Antibody Fv design against a GGDEF domain-containing protein

This site, on a GGDEF domain-containing protein from a Gammaproteobacteria bacterium, poses a problem of mixed chemistry. Its helices present arginines beside aromatic and aliphatic side chains, while an adjoining loop places a phenylalanine among acidic residues. A binder has to accommodate both signs of charge and cover the nonpolar surface between them. All structures and outcomes here are computed, not measured.

Target: MIRPAVARNRIGPLLDQLIIQLNGEGSATQAAWFRRIRRSLDSAHDDFEVLIPIQALSTTQAVGFCFSEDADVLINRILEKAAELAAEFEFDQSSERLKH

Starting Fv: VH: QVQLKQSGPGLVQPGGSLSITCTVSGFSLTDYSVHWVRQSPGKGLEWLGVIWSEGSLDYNTPFTSRLSINKDNSKSQVFFKMNSLQSNDTAIYYCARGKRRGISTIAYWGQGTLVTVSA VL: DIQMTQSPVILSVSPGERVSFSCRASQSSLLLLHWYQQRTNGSPRLLIKYVSTLESGIPSRFSGSGSGTDFTLSINSVESEDIADYYCQQYFLFIFTFGAGTKLELK

Predicted structure:
Amino acid sequence: MIRPAVARNRIGPLLDQLIIQLNGEGSATQAAWFRRIRRSLDSAHDDFEVLIPIQALSTTQAVGFCFSEDADVLINRILEKAAELAAEFEFDQSSERLKH
Amino acid sequence: QVQLKQSGPGLVQPGGSLSITCTVSGFSLTDYSVHWVRQSPGKGLEWLGVIWSEGSLDYNTPFTSRLSINKDNSKSQVFFKMNSLQSNDTAIYYCARGKRRGISTIAYWGQGTLVTVSA
Amino acid sequence: DIQMTQSPVILSVSPGERVSFSCRASQSSLLLLHWYQQRTNGSPRLLIKYVSTLESGIPSRFSGSGSGTDFTLSINSVESEDIADYYCQQYFLFIFTFGAGTKLELK
């Protein structure tokens, strides 16, 4: 089971850094997108709602934003952490079905 | 205990504007989101948008250009405004509270406000 | 652009029968699919969250199942108080999407 607090600790600080970076570059629309993701991470009540920020992050490249090199570094770190959490969630769900 | 009370029914002419005030009690707007959902025959429930506890907004795509949601936390009021109404906007409009820490479901609903758009 | 298709539009049953409501989503949201009940003149009530988890206070005759884009709400023995409209709802990329609903009525 992925605890909401674990997801917040792994991804939250990186999202905060990214939002600061994007605001400093004047990229307000991009910052707003990640701020919505940060809100969903903070508000997740249970393990299922941790999927909300993970899904949104997984679509980041498809949204059509062009990121600076500095923002890309932070984004790639965040996407790596999100992929790790998604893999842990899929493993936990498979184990729950096998346990019955 | 938790209540969302909406201003009364409205009659709107085509092209007109709709304003609904949702007055909440039993909770603070600084802790909970408020959603707006409408219901019409044939289309069922239609989510319009949300104002989050910290004041940010999300609107459903078809309504982005004509929908405005605001709130006054100290008065426990949420304000809904929609412009350029047409006959297919006739519906019951609800305000509804989200859950405290959950954001993907809607928990408590107001009584609804019937809005009729007629020539 | 997300679409939720519920079928059938109307279910007519006798008390005690098992019924199933279908919901198909145009996009998978993982497990963020929920079911609501709305009785005549009432507000929607959350029945099932995350596909299969019963909301507190909901009778055990209700159940949910499904995966991917295909989901089912079931009542294993319909009671007269279950006469209502039933809606599925998905949450994806900050948007709430409801289906058009299925009406449950008695024969």
């Amino acid at each position: 089971m992925i605890r909401p607090a674990v997801a917040r600790n792994r991804i939250g600080p990186l999202l905060d850094q990214l939002i600061i970076q994007l605001n400093g570059e004047g990229s307000a629309t991009q910052a707003a997108w990640f701020r919505r993701i940060r809100r969903s991470l903070d508000s997740a009540h249970d393990d299922f709602e941790v999927l909300i920020p993970i899904q949104a992050l997984s679509t980041t490249q498809a949204v059509g934003f062009c990121f600076s090199e500095d923002a890309d570094v932070l984004i790639n770190r965040i996407l790596e952490k999100a992929a790790e959490l998604a893999a842990e969630f899929e493993f936990d769900q498979s184990s729950e079905r096998l346990k019955h | 205990q938790v209540q969302l009370k909406q201003s009364g029914p409205g009659l709107v002419q085509p092209g007109g504007s709709l304003s609904i005030t949702c007055t909440v009690s039993g909770f603070s707007l600084t802790d909970y989101s408020v959603h707006w959902v409408r219901q019409s025959p044939g289309k069922g429930l239609e989510w319009l948008g949300v104002i989050w506890s910290e004041g940010s907004l999300d609107y459903n795509t078809p309504f982005t250009s004509r929908l405005s949601i605001n709130k006054d936390n100290s008065k426990s009021q949420v304000f809904f405004k929609m412009n350029s109404l047409q006959s297919n906007d006739t519906a019951i409009y609800y305000c509804a509270r989200g859950k405290r820490r959950g954001i993907s479901t809607i928990a408590y609903w107001g009584q609804g406000t019937l809005v009729t758009v007629s020539a | 652009d997300i679409q939720m298709t519920q079928s059938p539009v109307i279910l007519s049953v006798s008390p005690g029968e098992r019924v199933s409501f279908s919901c198909r989503a145009s996009q998978s949201s993982l497990l963020l699919l929920h079911w609501y009940q709305q009785r005549t003149n009432g507000s929607p009530r959350l029945l099932i969250k995350y596909v299969s988890t019963l909301e507190s206070g909901i009778p055990s005759r209700f159940s949910g199942s499904g995966s991917g884009t295909d989901f089912t709400l079931s009542i294993n023995s319909v009671e007269s108080e279950d006469i209502a409209d039933y809606y599925c709802q998905q949450y994806f990329l900050f948007i709430f999407t409801f289906g058009a609903g299925t009406k449950l009525e008695l024969k």

Binder residues are marked VH or VL and numbered sequentially along each chain, not by an antibody scheme; unmarked residues are the target's. Each mutant is compared with the parent, the best design up to that point.

Mutant 1. VH I103W with VL L31E reduces predicted binding. In the parent, VH Ile103 lies against Ile52 and hydrogen-bonds through its backbone to Glu49, while VL Leu31 touches Phe48, Leu51 and Phe89. The mutant cannot be placed reliably, but added bulk or a charge against that nonpolar patch could be responsible.

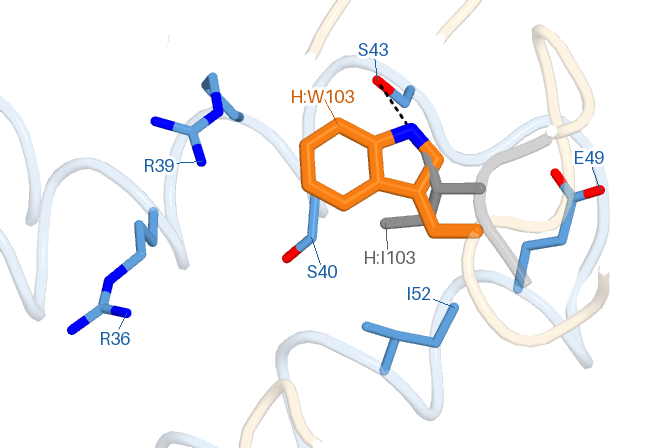
VH I103W near target Ser43, Glu49 and Ile52, with the old side chain gray, the new one orange and target residues blue. Dashes in these pictures mark polar contacts in a single prediction; a bond that most other predictions lack is treated as absent in the text.

Mutant 2. VH E54D with VL L32Q is a better predicted binder. The shorter VH Asp54 gives up the salt bridge to Arg39, but VL Gln32 keeps the leucine's contact with Ile52 and adds a hydrogen bond to the Phe48 backbone. VH Ile103 gains Ser43, and a backbone hydrogen bond to Gln55 passes from VL Ser29 to VL Ser28. Neither mutation can be credited alone, and both carry forward.

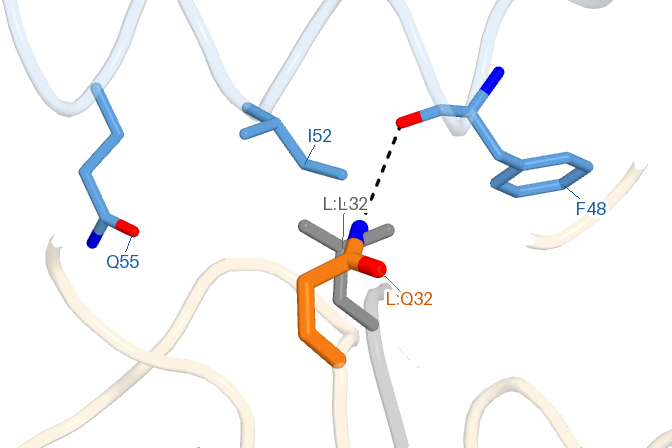
VL L32Q with target Phe48, Ile52 and Gln55.

Mutant 3. With VL Y50D and VL F94I, predicted binding is much weaker. The parent's VL Tyr50 rests on Phe48, and VL Phe94 sits among Trp33, Arg36, Ile37 and Ala56. No dependable pose emerges; losing either ring may matter, as may bringing an aspartate toward the acidic loop.

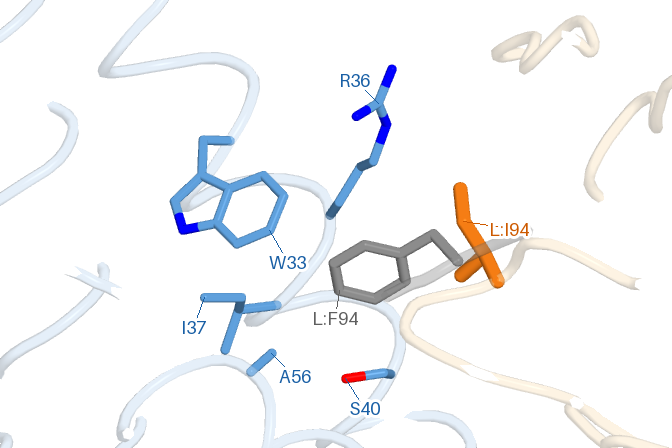
VL F94I, overlaid on the parent's pose, with target Trp33, Arg36, Ile37 and Ala56.

Mutant 4. VH S56D with VL S28D improves predicted binding. Where VH Ser56 hydrogen-bonds to Arg39, the aspartate forms salt bridges with Arg35 and Arg39. VL Asp28 simply retains the backbone bond to Gln55, so the new charge pairing is the likelier cause, though it is not tested alone. VH Asp58 also settles against Arg36 and VL Tyr50 against Glu49, while VH Ile103 leaves Ile52. This mutant becomes the parent.

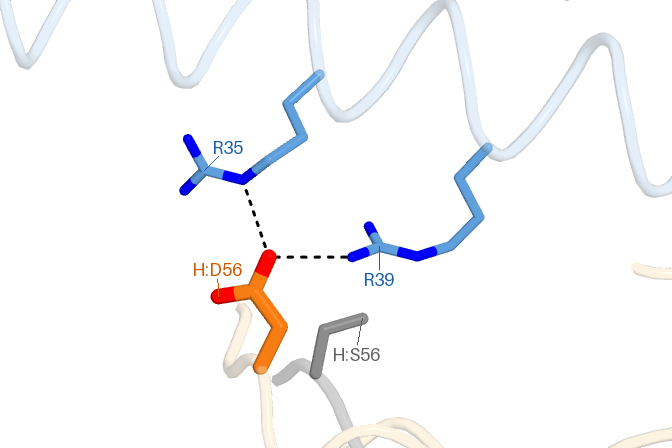
VH S56D with target Arg35 and Arg39.

Mutant 5. VH S104A with VL Y50E ranks far lower. VH Ser104 only grazes Glu49 and Ile52 in the parent, whereas VL Tyr50 lies against Phe48 and Glu49 and hydrogen-bonds to the latter. The mutant's placement is uncertain, but a glutamate here would plausibly lose that packing and repel Glu49.

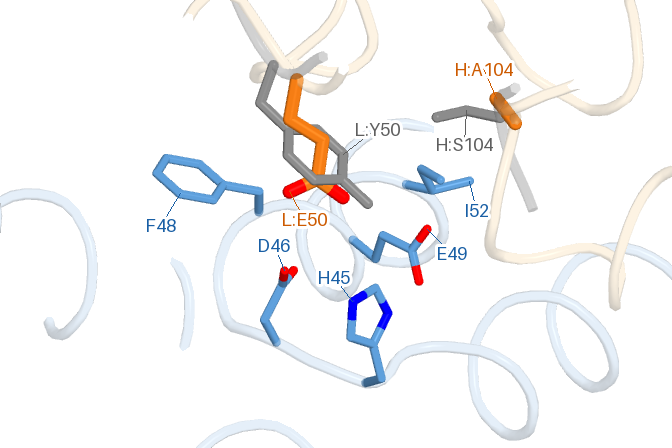
VL Y50E and VH S104A, overlaid on the parent's pose, with target Phe48, Glu49 and Ile52.

Mutant 6. VL L30F with VL Y50R greatly reduces predicted binding, leaving no trustworthy pose. Arginine might seem suited to the acidic loop, but it may replace the tyrosine's packing on Phe48 poorly. Phenylalanine could also be too bulky where VL Leu30 meets Leu51 and Gln55.

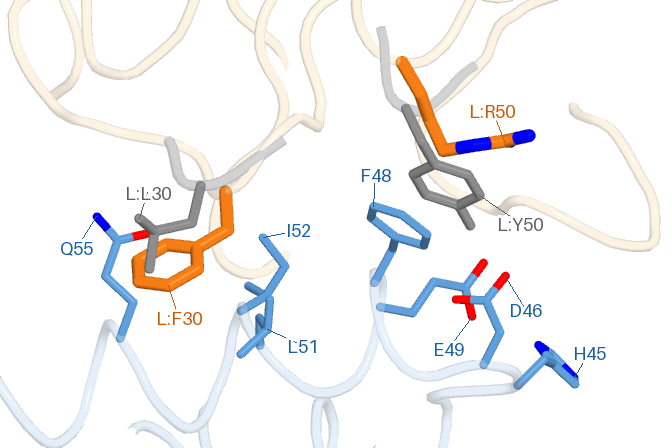
VL Y50R and VL L30F with target Phe48, Glu49, Leu51 and Gln55.

Mutant 7. VL L31D with VL Y50R is a much poorer predicted binder. VL Leu31 and VL Tyr50 both touch Phe48 in the parent, and both become charged. The model finds no convincing arrangement, consistent with Phe48 needing nonpolar cover.

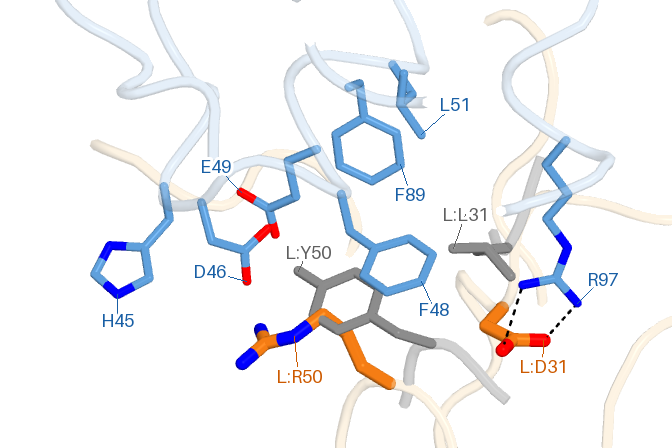
VL Y50R and VL L31D with target Phe48, Glu49, Leu51 and Phe89.

Mutant 8. For VH D58T with VH R101T, predicted binding is far weaker. VH Asp58 forms salt bridges with Arg36 and Arg39, which neutral threonine cannot reproduce, and VH Arg101 leans on His45. The lost acid is a reasonable suspect, but with the pose unresolved the effects cannot be separated.

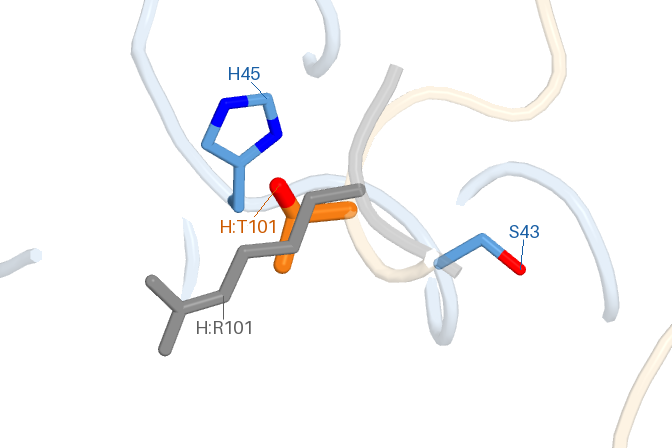
VH R101T, overlaid on the parent's pose, with target Ser43 and His45.

Mutant 9. VH S104G with VL L31I ranks lower. VL Ile31 still touches Phe48, while VH Gly104 loses the serine's marginal contacts. Elsewhere, VL Gln32 drops its bond to the Phe48 backbone and VL Leu93 leaves Trp33. Glycine's flexibility or isoleucine's branching may unsettle the neighboring loops.

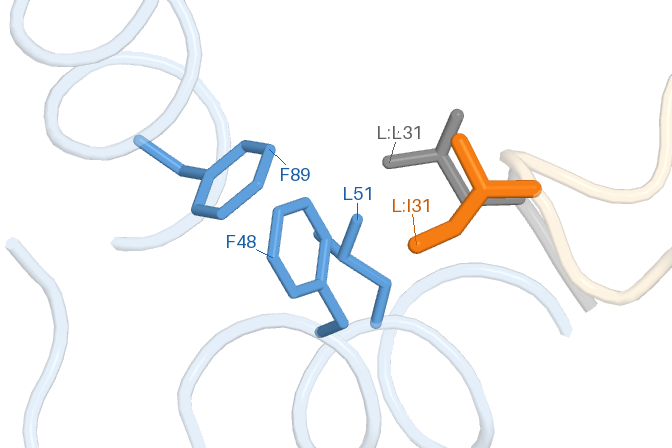
VL L31I with target Phe48, Leu51 and Phe89.

Mutant 10. VH D58Y with VL Y50F sharply reduces predicted binding, and no reliable pose results. VH Tyr58 has no charge to offer Arg36 and Arg39, while VL Phe50 keeps a ring but lacks the hydroxyl to bond with Glu49. Either loss could explain the drop, so the hydroxyl's importance remains unproven.

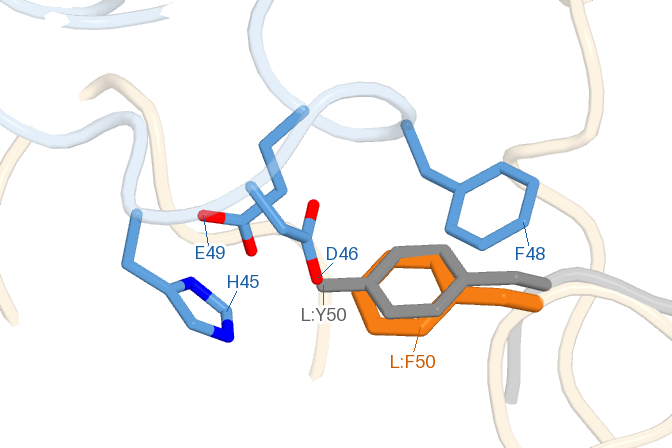
VL Y50F, overlaid on the parent's pose, with target His45, Phe48 and Glu49.

Mutant 11. With VH K99Y and VL Q32L, predicted binding is stronger. The restored VL Leu32 keeps contact with Ile52 but forgoes the bond to the Phe48 backbone, and VH position 99 has no consistent target contact as either residue. These contacts do not explain the gain, which may be indirect: VH Asp54 now pairs with Arg39, VH Ile103 reaches Ser40, and the VH Ser104 backbone bonds to Glu49. Meanwhile VH Arg101 leaves His45, VL Leu30 leaves Leu51, and VL Asp28 releases Gln55. Both mutations are kept.

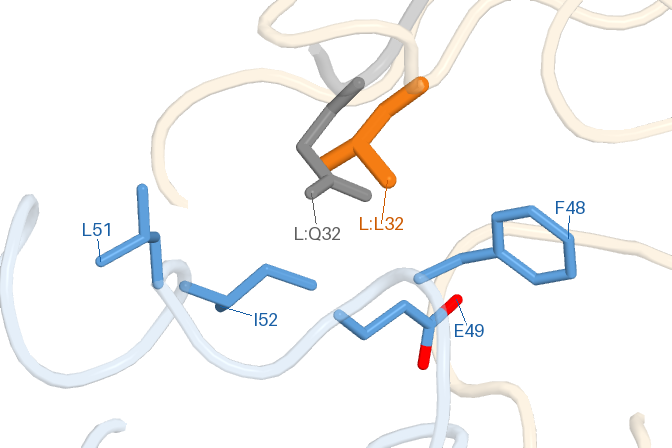
VL Q32L with target Phe48, Glu49, Leu51 and Ile52.

Mutant 12. VH G102N with VH I103W ranks much lower. In the parent, VH Gly102 bonds backbone to backbone with Ser43, and VH Ile103 fits against Arg39, Ser40 and Ser43. In the mutant the pose shifts: VH Asn102 hydrogen-bonds to Ser40 and Glu49 and VH Arg100 engages His45 and Glu49, but VH Trp103 merely brushes Glu49. VH Trp52 and VH Asp54 lose Arg39, and VH Asp56 loses Arg35. A bulkier CDR-H3 apparently gains contacts at the expense of CDR-H2.

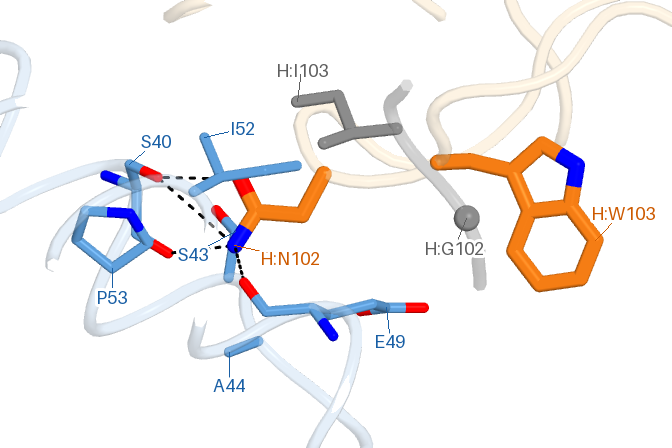
VH G102N and VH I103W, with the parent overlaid on the new pose, near target Ser40, Ser43, Glu49 and Ile52.

Mutant 13. VH D56E with VL F92I leaves predicted binding essentially unchanged. VH Glu56 keeps the salt bridge to Arg35 but not to Arg39, and VL Ile92 loses the phenylalanine's contact with Gln55. Both lost contacts seem dispensable, perhaps because other residues also engage Arg39 and Gln55. The parent is retained.

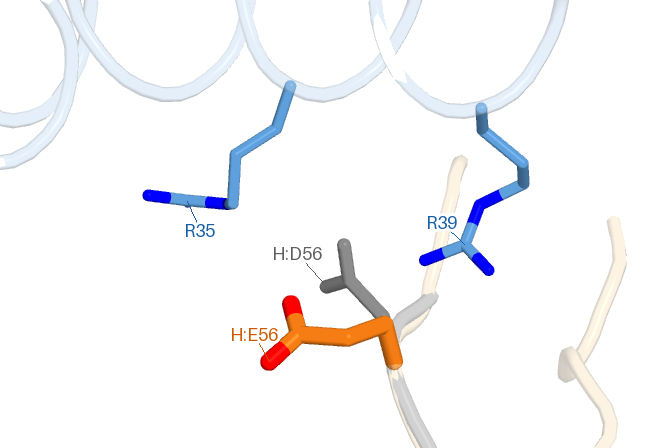
VH D56E with target Arg35 and Arg39.

Mutant 14. VH D56G with VH R101P is a far poorer predicted binder. Glycine forfeits the salt bridges to Arg35 and Arg39. Proline touches His45 but loses the arginine's salt bridge to Asp46 and hydrogen bond to the Asp42 backbone, although it also removes a like charge near Arg8. VL Leu31 gains Phe89, but contacts of VH Trp52 with Arg39, VH Asp58 with Arg36 and VH Gly102 with Ser43 disappear, suggesting that both VH loops loosen.

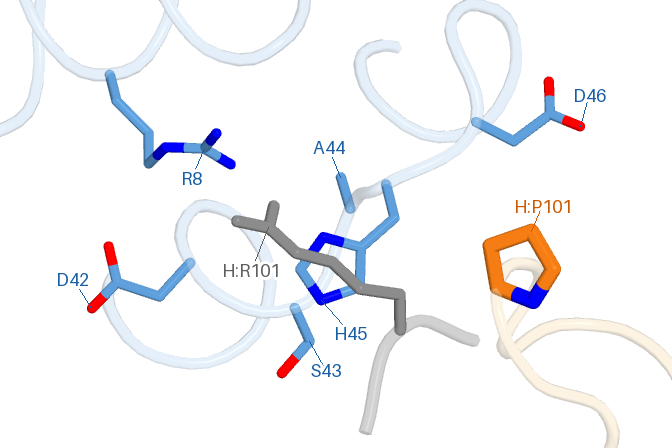
VH R101P with target Arg8, Asp42, His45 and Asp46.

Mutant 15. VL L30D with VL F94L makes predicted binding much weaker, with no credible pose. Aspartate puts a charge where VL Leu30 rests on Gln55. Leucine, like isoleucine earlier, may be unable to fill the space that VL Phe94 occupies among Trp33, Arg36, Ile37 and Ala56.

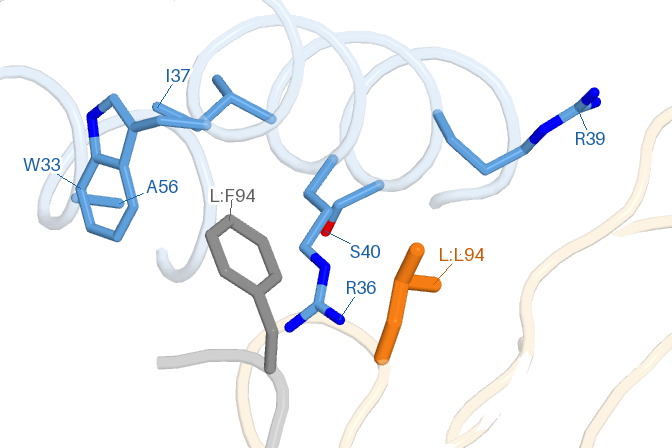
VL F94L with target Trp33, Arg36, Ile37 and Ala56.

The best design is mutant 11, carrying VH E54D, VH S56D, VH K99Y and VL S28D, with VL position 32 back to leucine. It ranks far higher than the start, and its predicted interface is moderately confident.

Final Fv: VH: QVQLKQSGPGLVQPGGSLSITCTVSGFSLTDYSVHWVRQSPGKGLEWLGVIWSDGDLDYNTPFTSRLSINKDNSKSQVFFKMNSLQSNDTAIYYCARGYRRGISTIAYWGQGTLVTVSA VL: DIQMTQSPVILSVSPGERVSFSCRASQDSLLLLHWYQQRTNGSPRLLIKYVSTLESGIPSRFSGSGSGTDFTLSINSVESEDIADYYCQQYFLFIFTFGAGTKLELK

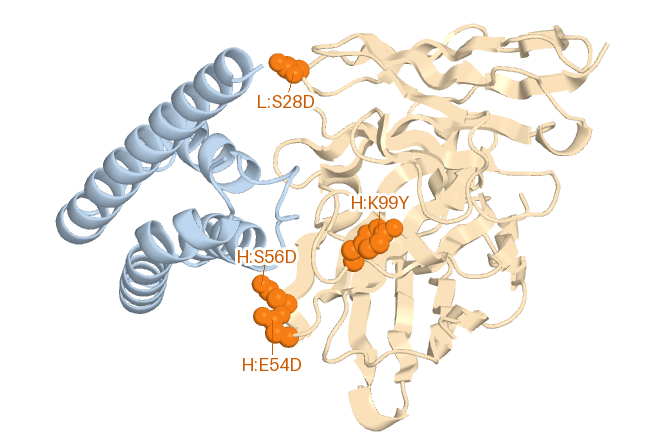
The final complex, with the target pale blue, the binder pale orange and side chains that differ from the start as orange spheres.

Because every mutant pairs two mutations, preferences at single positions are inferences. The predictions favor acids at VH 54, 56 and 58 facing Arg35, Arg36 and Arg39, with VH Trp52 against Arg39; glutamate appears tolerable at VH 56. In CDR-H3 they favor VH Arg101 toward Asp46, compact VH Gly102 and VH Ile103 beside Ser43, and VH Ser104 bonding to Glu49. On the other chain they favor VL Tyr50 across Phe48 and Glu49, VL Phe94 beside Trp33 and Ile37, and leucines at VL 30 to 32, with VL Leu32 and VL Tyr91 covering Ile52. They argue against removing the CDR-H2 acids, enlarging the CDR-H3 tip, making VL 94 aliphatic, or placing charge at VL 30, 31 or 50.